A phenylalanine sits on one of the target's loops, an aromatic ring flanked by arginine and lysines. The target is a single-stranded DNA-binding protein from Bacillaceae, possibly just one domain of it, and the binder is a helical miniprotein of 68 residues.

Target sequence: MLNNCTFIGRLTRDPELKYLPSGMAIVSFTLAVNRFKKDETDFLQIKAFKKQAENAANYLNKGSMCAVDCRVQTGSYEKDDGQKVYTTDFIAHQVVFLDSKNSSNSNQSQKHEPLVITDEDIPF

Starting binder: SSKAEMRRIFNGRVRAFAFLARKQGKPYLLPEARRRFEAAKKKAKSPDELYDIGDRALLELVYEMLNQ

Computed backbone of the complex, before any changes:
């Protein structure tokens, strides 16, 4: 009955925002999550929907550090030749923005409004 | 400024560890984590160096917390 994963890592590229025919936002990005052993990294495909997707697309970029709480969702589809392809997705229900190396603002860490964060505004 | 950026990087690492320590029911580990991030900040010669050293310190602290 329990299905939850937590990752902290960095985006390998800018997030990719798309909209489904229904108008629902979906974002995809890859997190690089380092293992304890040097130079060993897991690359995890993260998806988020709706408002989380729009927020991720607005505030994350290549090199951003974030924390995600996800559920694992499996599926499958059939290729043209009838071969079945099995999929595993990490669906984030919470994305927490932690840091960005390449901020373009004057002090390189400045966030755009409305990202004024207080202790009460930091999701924990 | 370089000093402001170093503080921003430091704070991000503290927030990252606090997030995980809270989830693990181990907030009492945060003082040691702060000491390690402060040491990393002291060693770093630039914001870019702190960025990398801070990531390694975070990884080590998380590993230790999960493998106690």
């Amino acid at each position: 009955m329990l299905n939850n994963c937590t990752f902290i890592g960095r985006l390998t590229r800018d997030p990719e925002l798309k909209y489904l025919p229904s108008g629902m936002a979906i974002v995809s990005f890859t997190l690089a999550v380092n293992r304890f052993k040097k130079d060993e990294t897991d690359f995890l495909q993260i998806k988020a929907f709706k408002k989380q997707a729009e927020n991720a697309a607005n505030y994350l970029n290549k090199g951003s550090m974030c924390a995600v709480d996800c559920r694992v969702q499996t599926g499958s589809y059939e290729k043209d030749d009838g071969q079945k392809v099995y999929t595993t997705d990490f669906i984030a229900h919470q994305v927490v923005f932690l840091d960005s190396k390449n901020s373009s603002n004057s002090n390189q860490s400045q966030k755009h409004e409305p990202l004024v964060i207080t202790d009460e505004d930091i999701p924990f | 400024s370089s000093k402001a950026e170093m503080r921003r990087i430091f704070n991000g690492r503290v927030r990252a560890f606090a997030f995980l320590a809270r989830k693990q029911g181990k907030p009492y580990l945060l003082p040691e984590a702060r000491r390690r991030f402060e040491a990393a900040k002291k060693k770093a010669k630039s914001p870019d160096e702190l960025y990398d050293i801070g990531d390694r310190a975070l990884l080590e602290l998380v590993y230790e917390m999960l493998n106690q």

All structures and binding effects here are computed rather than measured, so they may be mistaken.

That phenylalanine is the target's F36. The binder's third helix lies against its loop, while the first helix crosses the neighbouring strands and reaches the loop around target L98 and D99. Each design is built on the current lead, initially the starting binder, and displaces it only if predicted to bind better.

## Design 1: Y63V

Binder Y63, on the third helix, rests against target F36. Can you tell me whether Y63V is predicted to bind less or more avidly than the current lead?

Result: Far less avidly. The variant has no dependable modelled placement on the target. A short, branched valine probably cannot cover F36 as the tyrosine ring does.

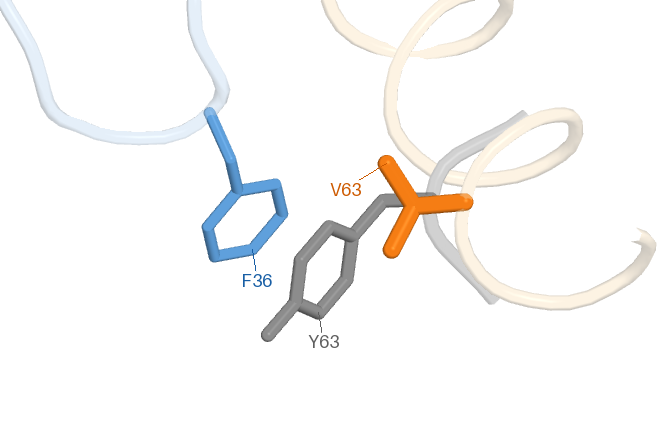
Y63V beside target F36, with the old side chain gray, the new one orange and target residues blue. In every panel, a dashed line is a polar contact in that particular model; the text follows the consensus of the predictions, so the two can differ.

## Design 2: L58D

Binder L58, also on the third helix, lies against M65 on a target strand. Is L58D expected to bind more tightly than the current lead?

Result: No; predicted binding is much weaker, and the complex is too uncertain to describe. Burying a carboxylate beside methionine would strip away its water and offer no compensating charge.

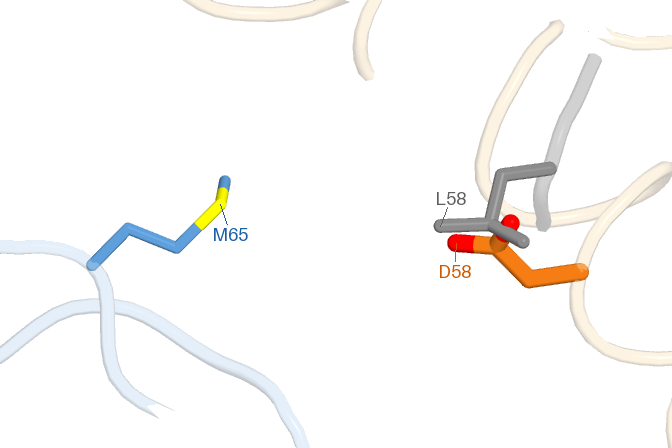
L58D with target M65.

## Design 3: L59K

Next door, binder L59 nestles against target R35 and F36. How does modelled binding of L59K compare with that of the current lead?

Result: It is weaker, with no trustworthy binding position. Lysine plausibly gives up a compact hydrophobic contact while bringing positive charge to an already basic loop.

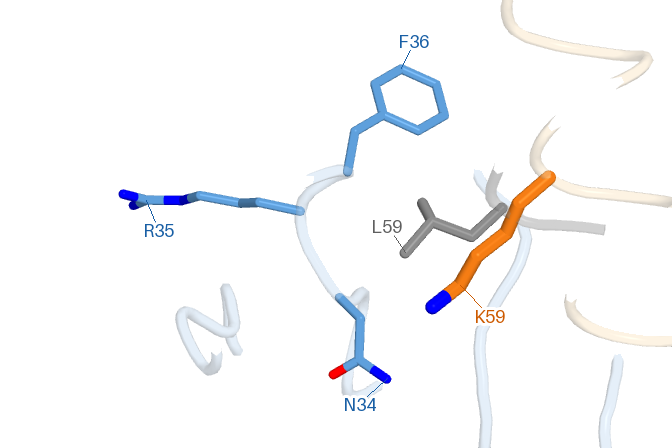
L59K with target N34, R35 and F36.

## Design 4: A16W

Binder A16, on the first helix, just brushes target I8, M65 and L98. Would you expect A16W to bind less or more avidly than the current lead?

Result: Far less avidly, by prediction, and no convincing complex emerges. The surroundings are hydrophobic, but if alanine's methyl group already reaches them, there is probably no room for an indole.

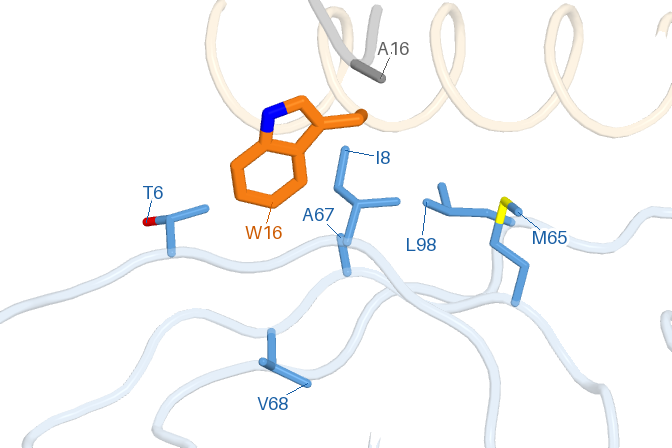
A16W among target T6, I8, M65, A67, V68 and L98.

## Design 5: L58M

We return to binder L58 and its contact with target M65. Does L58M bind more tightly than the current lead in the model?

Result: No; predicted binding is weaker, and the binder's placement is uncertain. The loss is smaller than with aspartate, yet hydrophobicity alone seems insufficient. Leucine's branched shape may fit here, or support the helix bundle, better than flexible methionine.

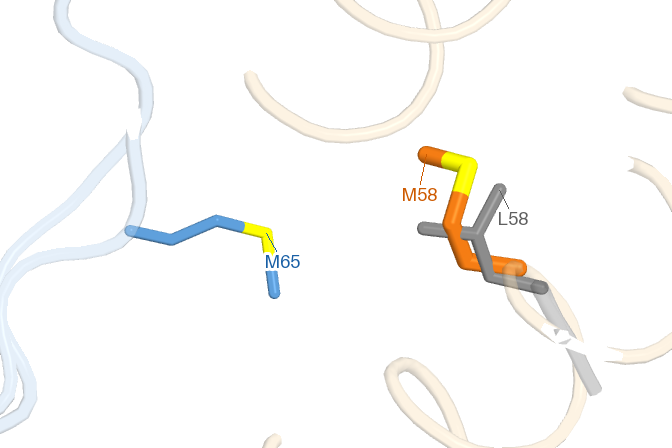
L58M with target M65.

## Design 6: R13H

Binder R13, on the first helix, forms a salt bridge with target D99 but also sits near the like charge of target R10. How is R13H predicted to bind compared with the current lead?

Result: More tightly, so R13H is carried forward. The histidine only grazes target R10 and M65. Its bridge to D99 is gone, as are binder Y51's hydrogen bond to R10 and binder L58's packing against M65. Relief of repulsion by a mostly neutral side chain may outweigh those losses.

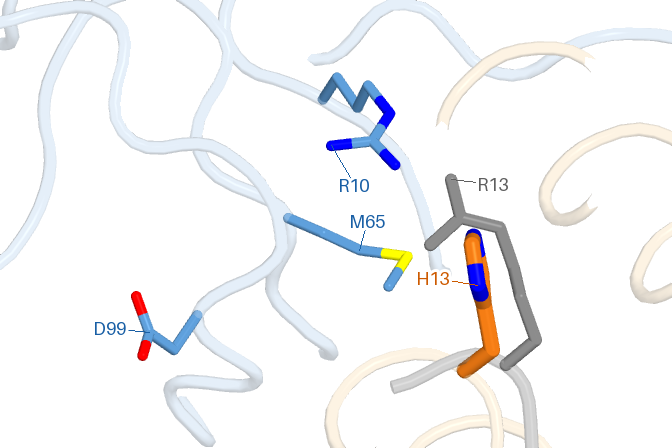
R13H with target R10, M65 and D99.

## Design 7: K23H

Binder K23, farther along the first helix, leans on target T6 and pairs with target D69. Is K23H predicted to bind less or more avidly than the current lead?

Result: Less avidly. Histidine makes only glancing contact with either residue, and the salt bridge disappears. Binder R15 gains packing against target S100 and binder L58 regains M65, but these apparently cannot make up for lysine's reach and charge.

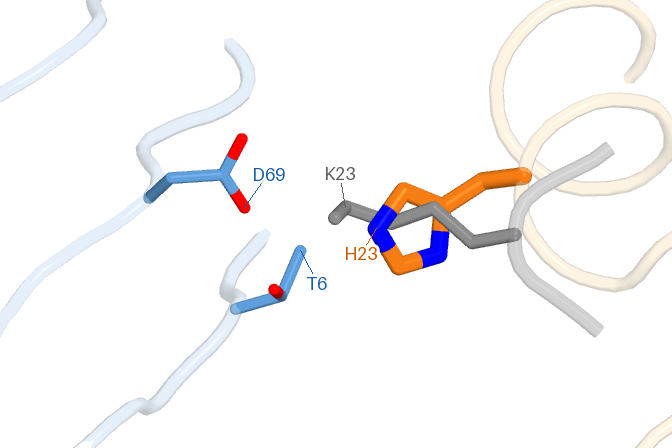
K23H with target T6 and D69.

## Design 8: F19T

Binder F19, on the first helix, covers A67 and V96 on the target's strands. Do you expect F19T to bind more tightly than the current lead?

Result: No; computed binding is much weaker, with no reliable arrangement of the two proteins. Small, polar threonine would probably leave this nonpolar patch uncovered.

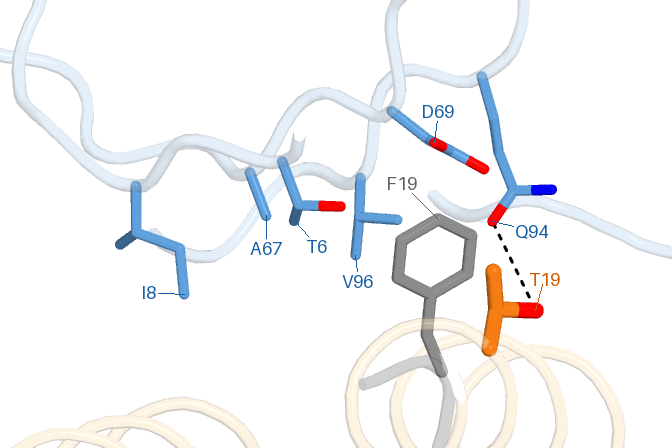
F19T among target T6, I8, A67, D69, Q94 and V96.

## Design 9: A16V

In the current lead, binder A16 sits snugly against target M65. How would you describe the predicted binding of A16V relative to that lead?

Result: It is far weaker, and the model cannot place the binder with assurance. Even modest added bulk seems too much here, and valine is also less comfortable in a helix than alanine.

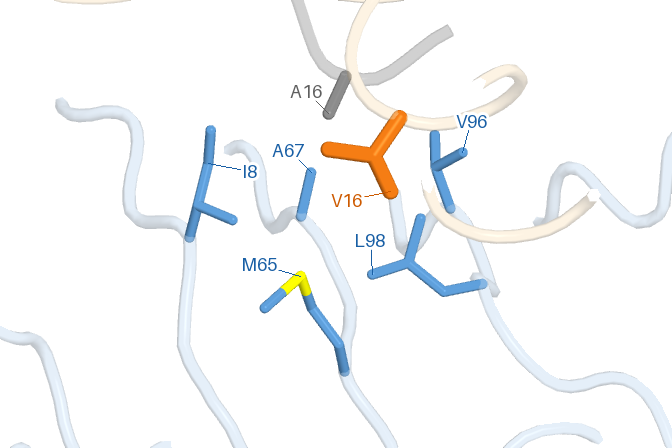
A16V among target I8, M65, A67, V96 and L98.

## Design 10: K23Y

Consider again binder K23, which touches target T6 and bridges to D69. Tell me, is K23Y expected to bind less or more avidly than the current lead?

Result: Less avidly. Tyrosine merely skims both residues, although binder L58 again recovers target M65. Both rings tried here lose the salt bridge, suggesting that a flexible positive side chain is what suits D69.

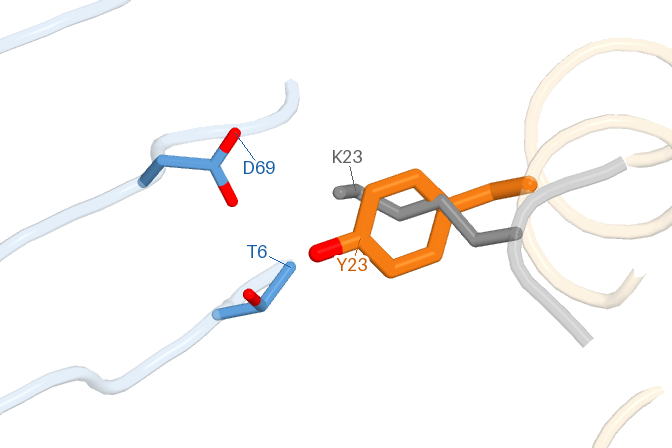
K23Y with target T6 and D69.

## Design 11: A16W

Tryptophan now replaces binder A16 in the lead that carries R13H, where the alanine lies against target M65. In this setting, is A16W predicted to bind more tightly than the current lead?

Result: No; modelled binding is far weaker, again without a credible complex. Crowding is the simplest reading of every replacement tried at this position.

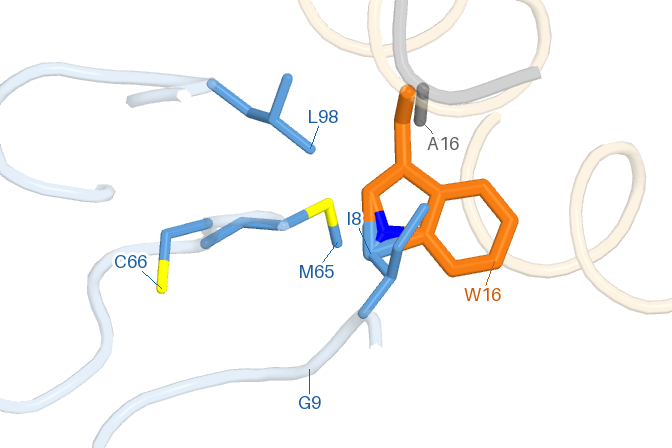
A16W among target I8, G9, M65, C66 and L98.

## Design 12: R8T

Binder R8, early in the first helix, began with a salt bridge to target D99 but only just reaches it in the current lead. How does R8T compare with that lead in predicted binding?

Result: It binds more weakly in the model. Threonine makes faint contact with target S100 instead. Arginine's attraction to D99 may count even without a close pairing, though such light contacts settle little.

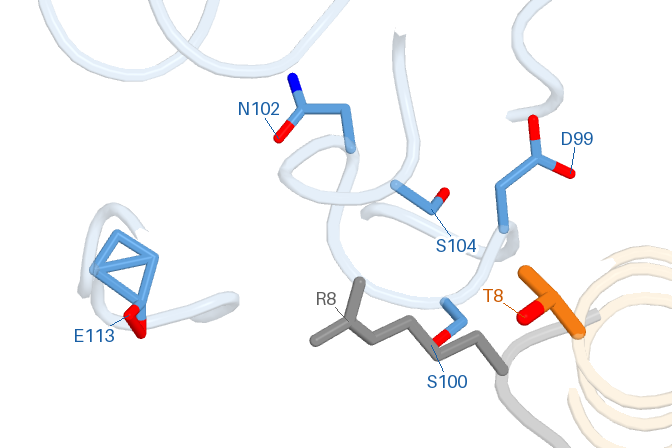
R8T with target D99, S100, N102, S104 and E113.

## Design 13: D55E

Binder D55, on the third helix, makes a salt bridge with target R10. Should we expect D55E to bind less or more avidly than the current lead?

Result: Less avidly, the prediction says. Glutamate keeps the bridge, but binder L59 loses its packing against target F36. The extra methylene may nudge the helix away from its fit with that loop.

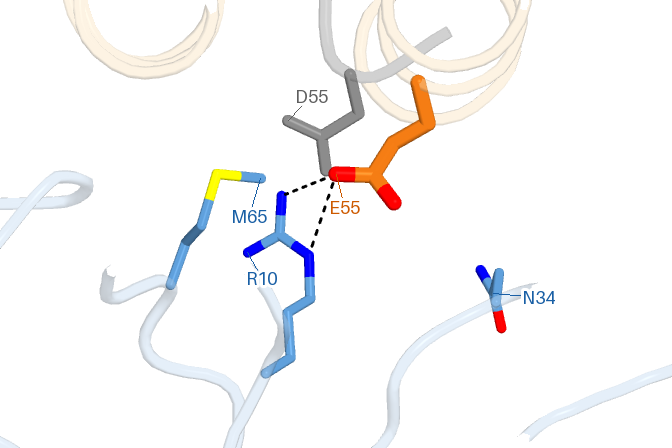
D55E with target R10, N34 and M65.

## Design 14: R8A/D55E

Binder R8 lightly touches target D99, and binder D55 pairs with target R10. Is R8A/D55E computed to bind more tightly than the current lead?

Result: No; predicted binding is weaker. Alanine brushes target S100 and K101, while glutamate holds the bridge to R10. Since D55E is unfavourable alone, we cannot assign the loss to R8A.

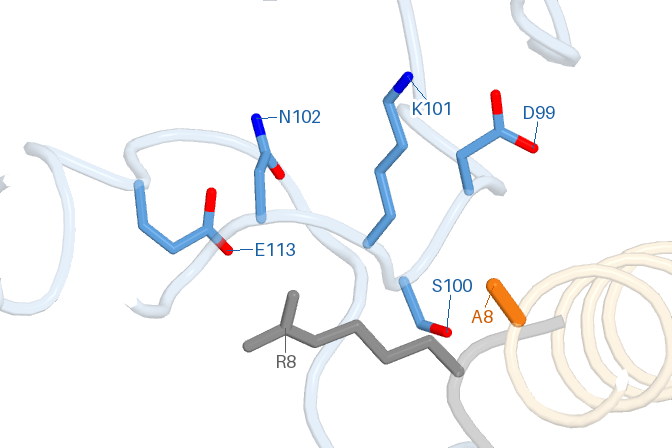
R8A with target D99, S100, K101, N102 and E113.

## Design 15: Y63L

Back at the target's aromatic loop residue, binder Y63 lies against F36. How is Y63L expected to bind compared with the current lead?

Result: More weakly, although leucine still packs against F36. The predicted penalty is milder than valine's on the earlier lead. Together they suggest that reach helps and that a broad aromatic face helps more.

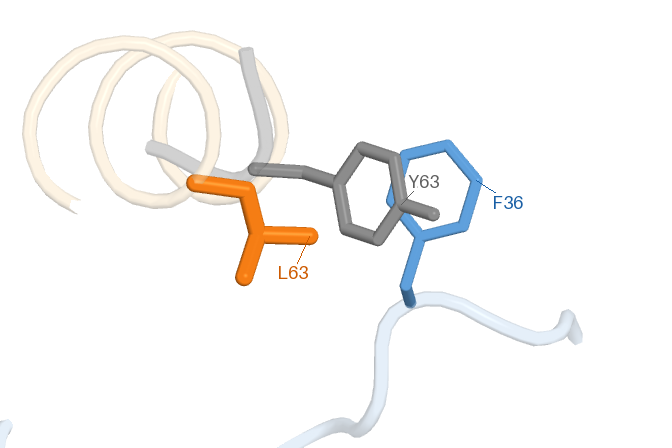
Y63L with target F36.

## Design 16: G12A/P27E

Binder G12, in the first helix, grazes target M65, L98 and D99, while binder P27, in the second, touches the target's terminal F124. Is G12A/P27E predicted to bind less or more avidly than the current lead?

Result: More avidly, and both replacements join R13H in the lead. Alanine packs against D99, glutamate has no lasting target contact, and binder L59 loses its packing with target N34. Alanine may fill a small gap, and either replacement could steady its helix, but neither is tested alone.

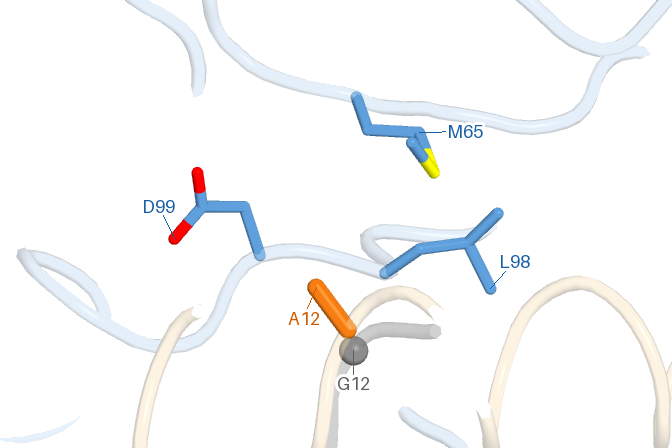
G12A with target M65, L98 and D99.

## Design 17: V62I

Binder V62, on the third helix, has no persistent contact with the target. Does the model have V62I binding more tightly than the current lead?

Result: Yes, it is predicted to bind more tightly, and V62I is kept. The binder shifts on the target, isoleucine just reaches target I8, and binder F19 gains packing against target T6. The added carbon may help by reseating the helices on the strands.

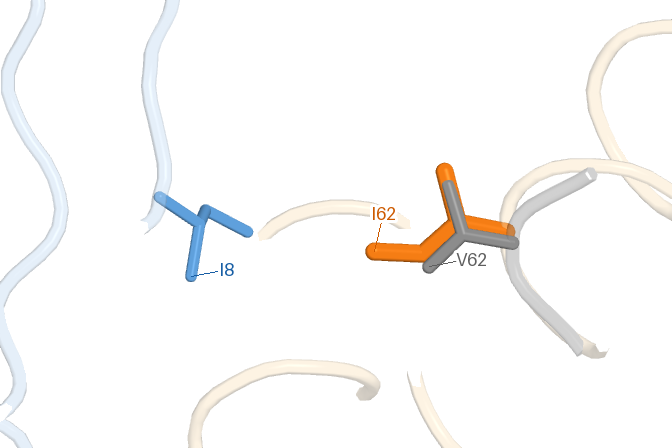
V62I with target I8.

## Design 18: F37L

Binder F37, on the second helix, makes no sustained contact with the target. How does predicted binding of F37L compare with that of the current lead?

Result: It is tighter, and F37L is kept. Leucine also stays clear of the target, so the contacts do not explain the gain. A change in the binder's internal packing is one possibility.

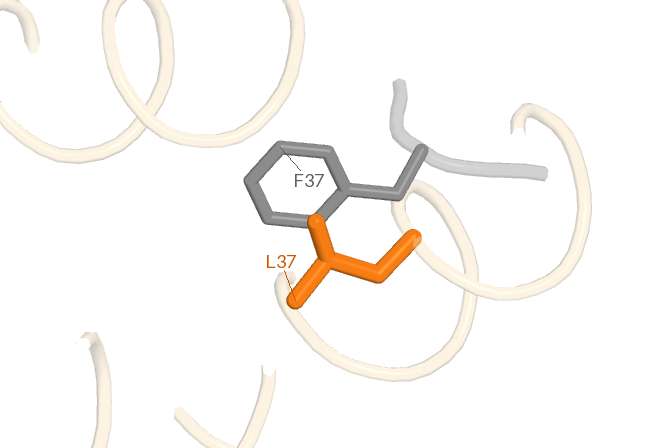
F37L, with no target residue near enough to be drawn.

## What this target wants

The best design overall is G12A/R13H/P27E/F37L/V62I. It is predicted to bind far better than the starting binder, and its interface is modelled with confidence.

Final binder: SSKAEMRRIFNAHVRAFAFLARKQGKEYLLPEARRRLEAAKKKAKSPDELYDIGDRALLELIYEMLNQ

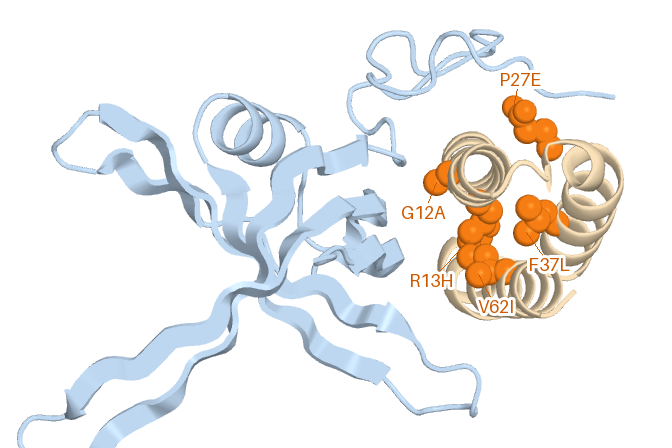
The final complex, with the target pale blue, the binder pale orange and side chains that differ from the start as orange spheres.

The predictions favour a closely fitted hydrophobic centre. On the binder, that means aromatic F19 over target A67 and V96, leucine at 58 against M65, and small alanine at 16. The target's F36 loop is best met by binder L59 and aromatic Y63, with binder R56, never varied, hydrogen bonding to the backbone. Isoleucine is preferred to valine at binder position 62.

Around that centre, the predictions favour matched charges: binder K23 for target D69, binder R8 for target D99, and the short acid D55 for target R10, against which binder Y51 also packs. Binder R15, likewise never varied, holds target L98 and bridges to E113. Histidine suits binder position 13 better than arginine, and A12 fits against target D99, though its benefit is inseparable from P27E. F37L helps without an evident contact.

In the binder, the predictions argue against added bulk at 16, smaller side chains at 19 or 63, charge at 58 or 59, rings at 23, and a positive charge at 13 beside target R10. Even the conservative L58M and D55E weaken modelled binding, so shape and length appear to matter along with chemistry.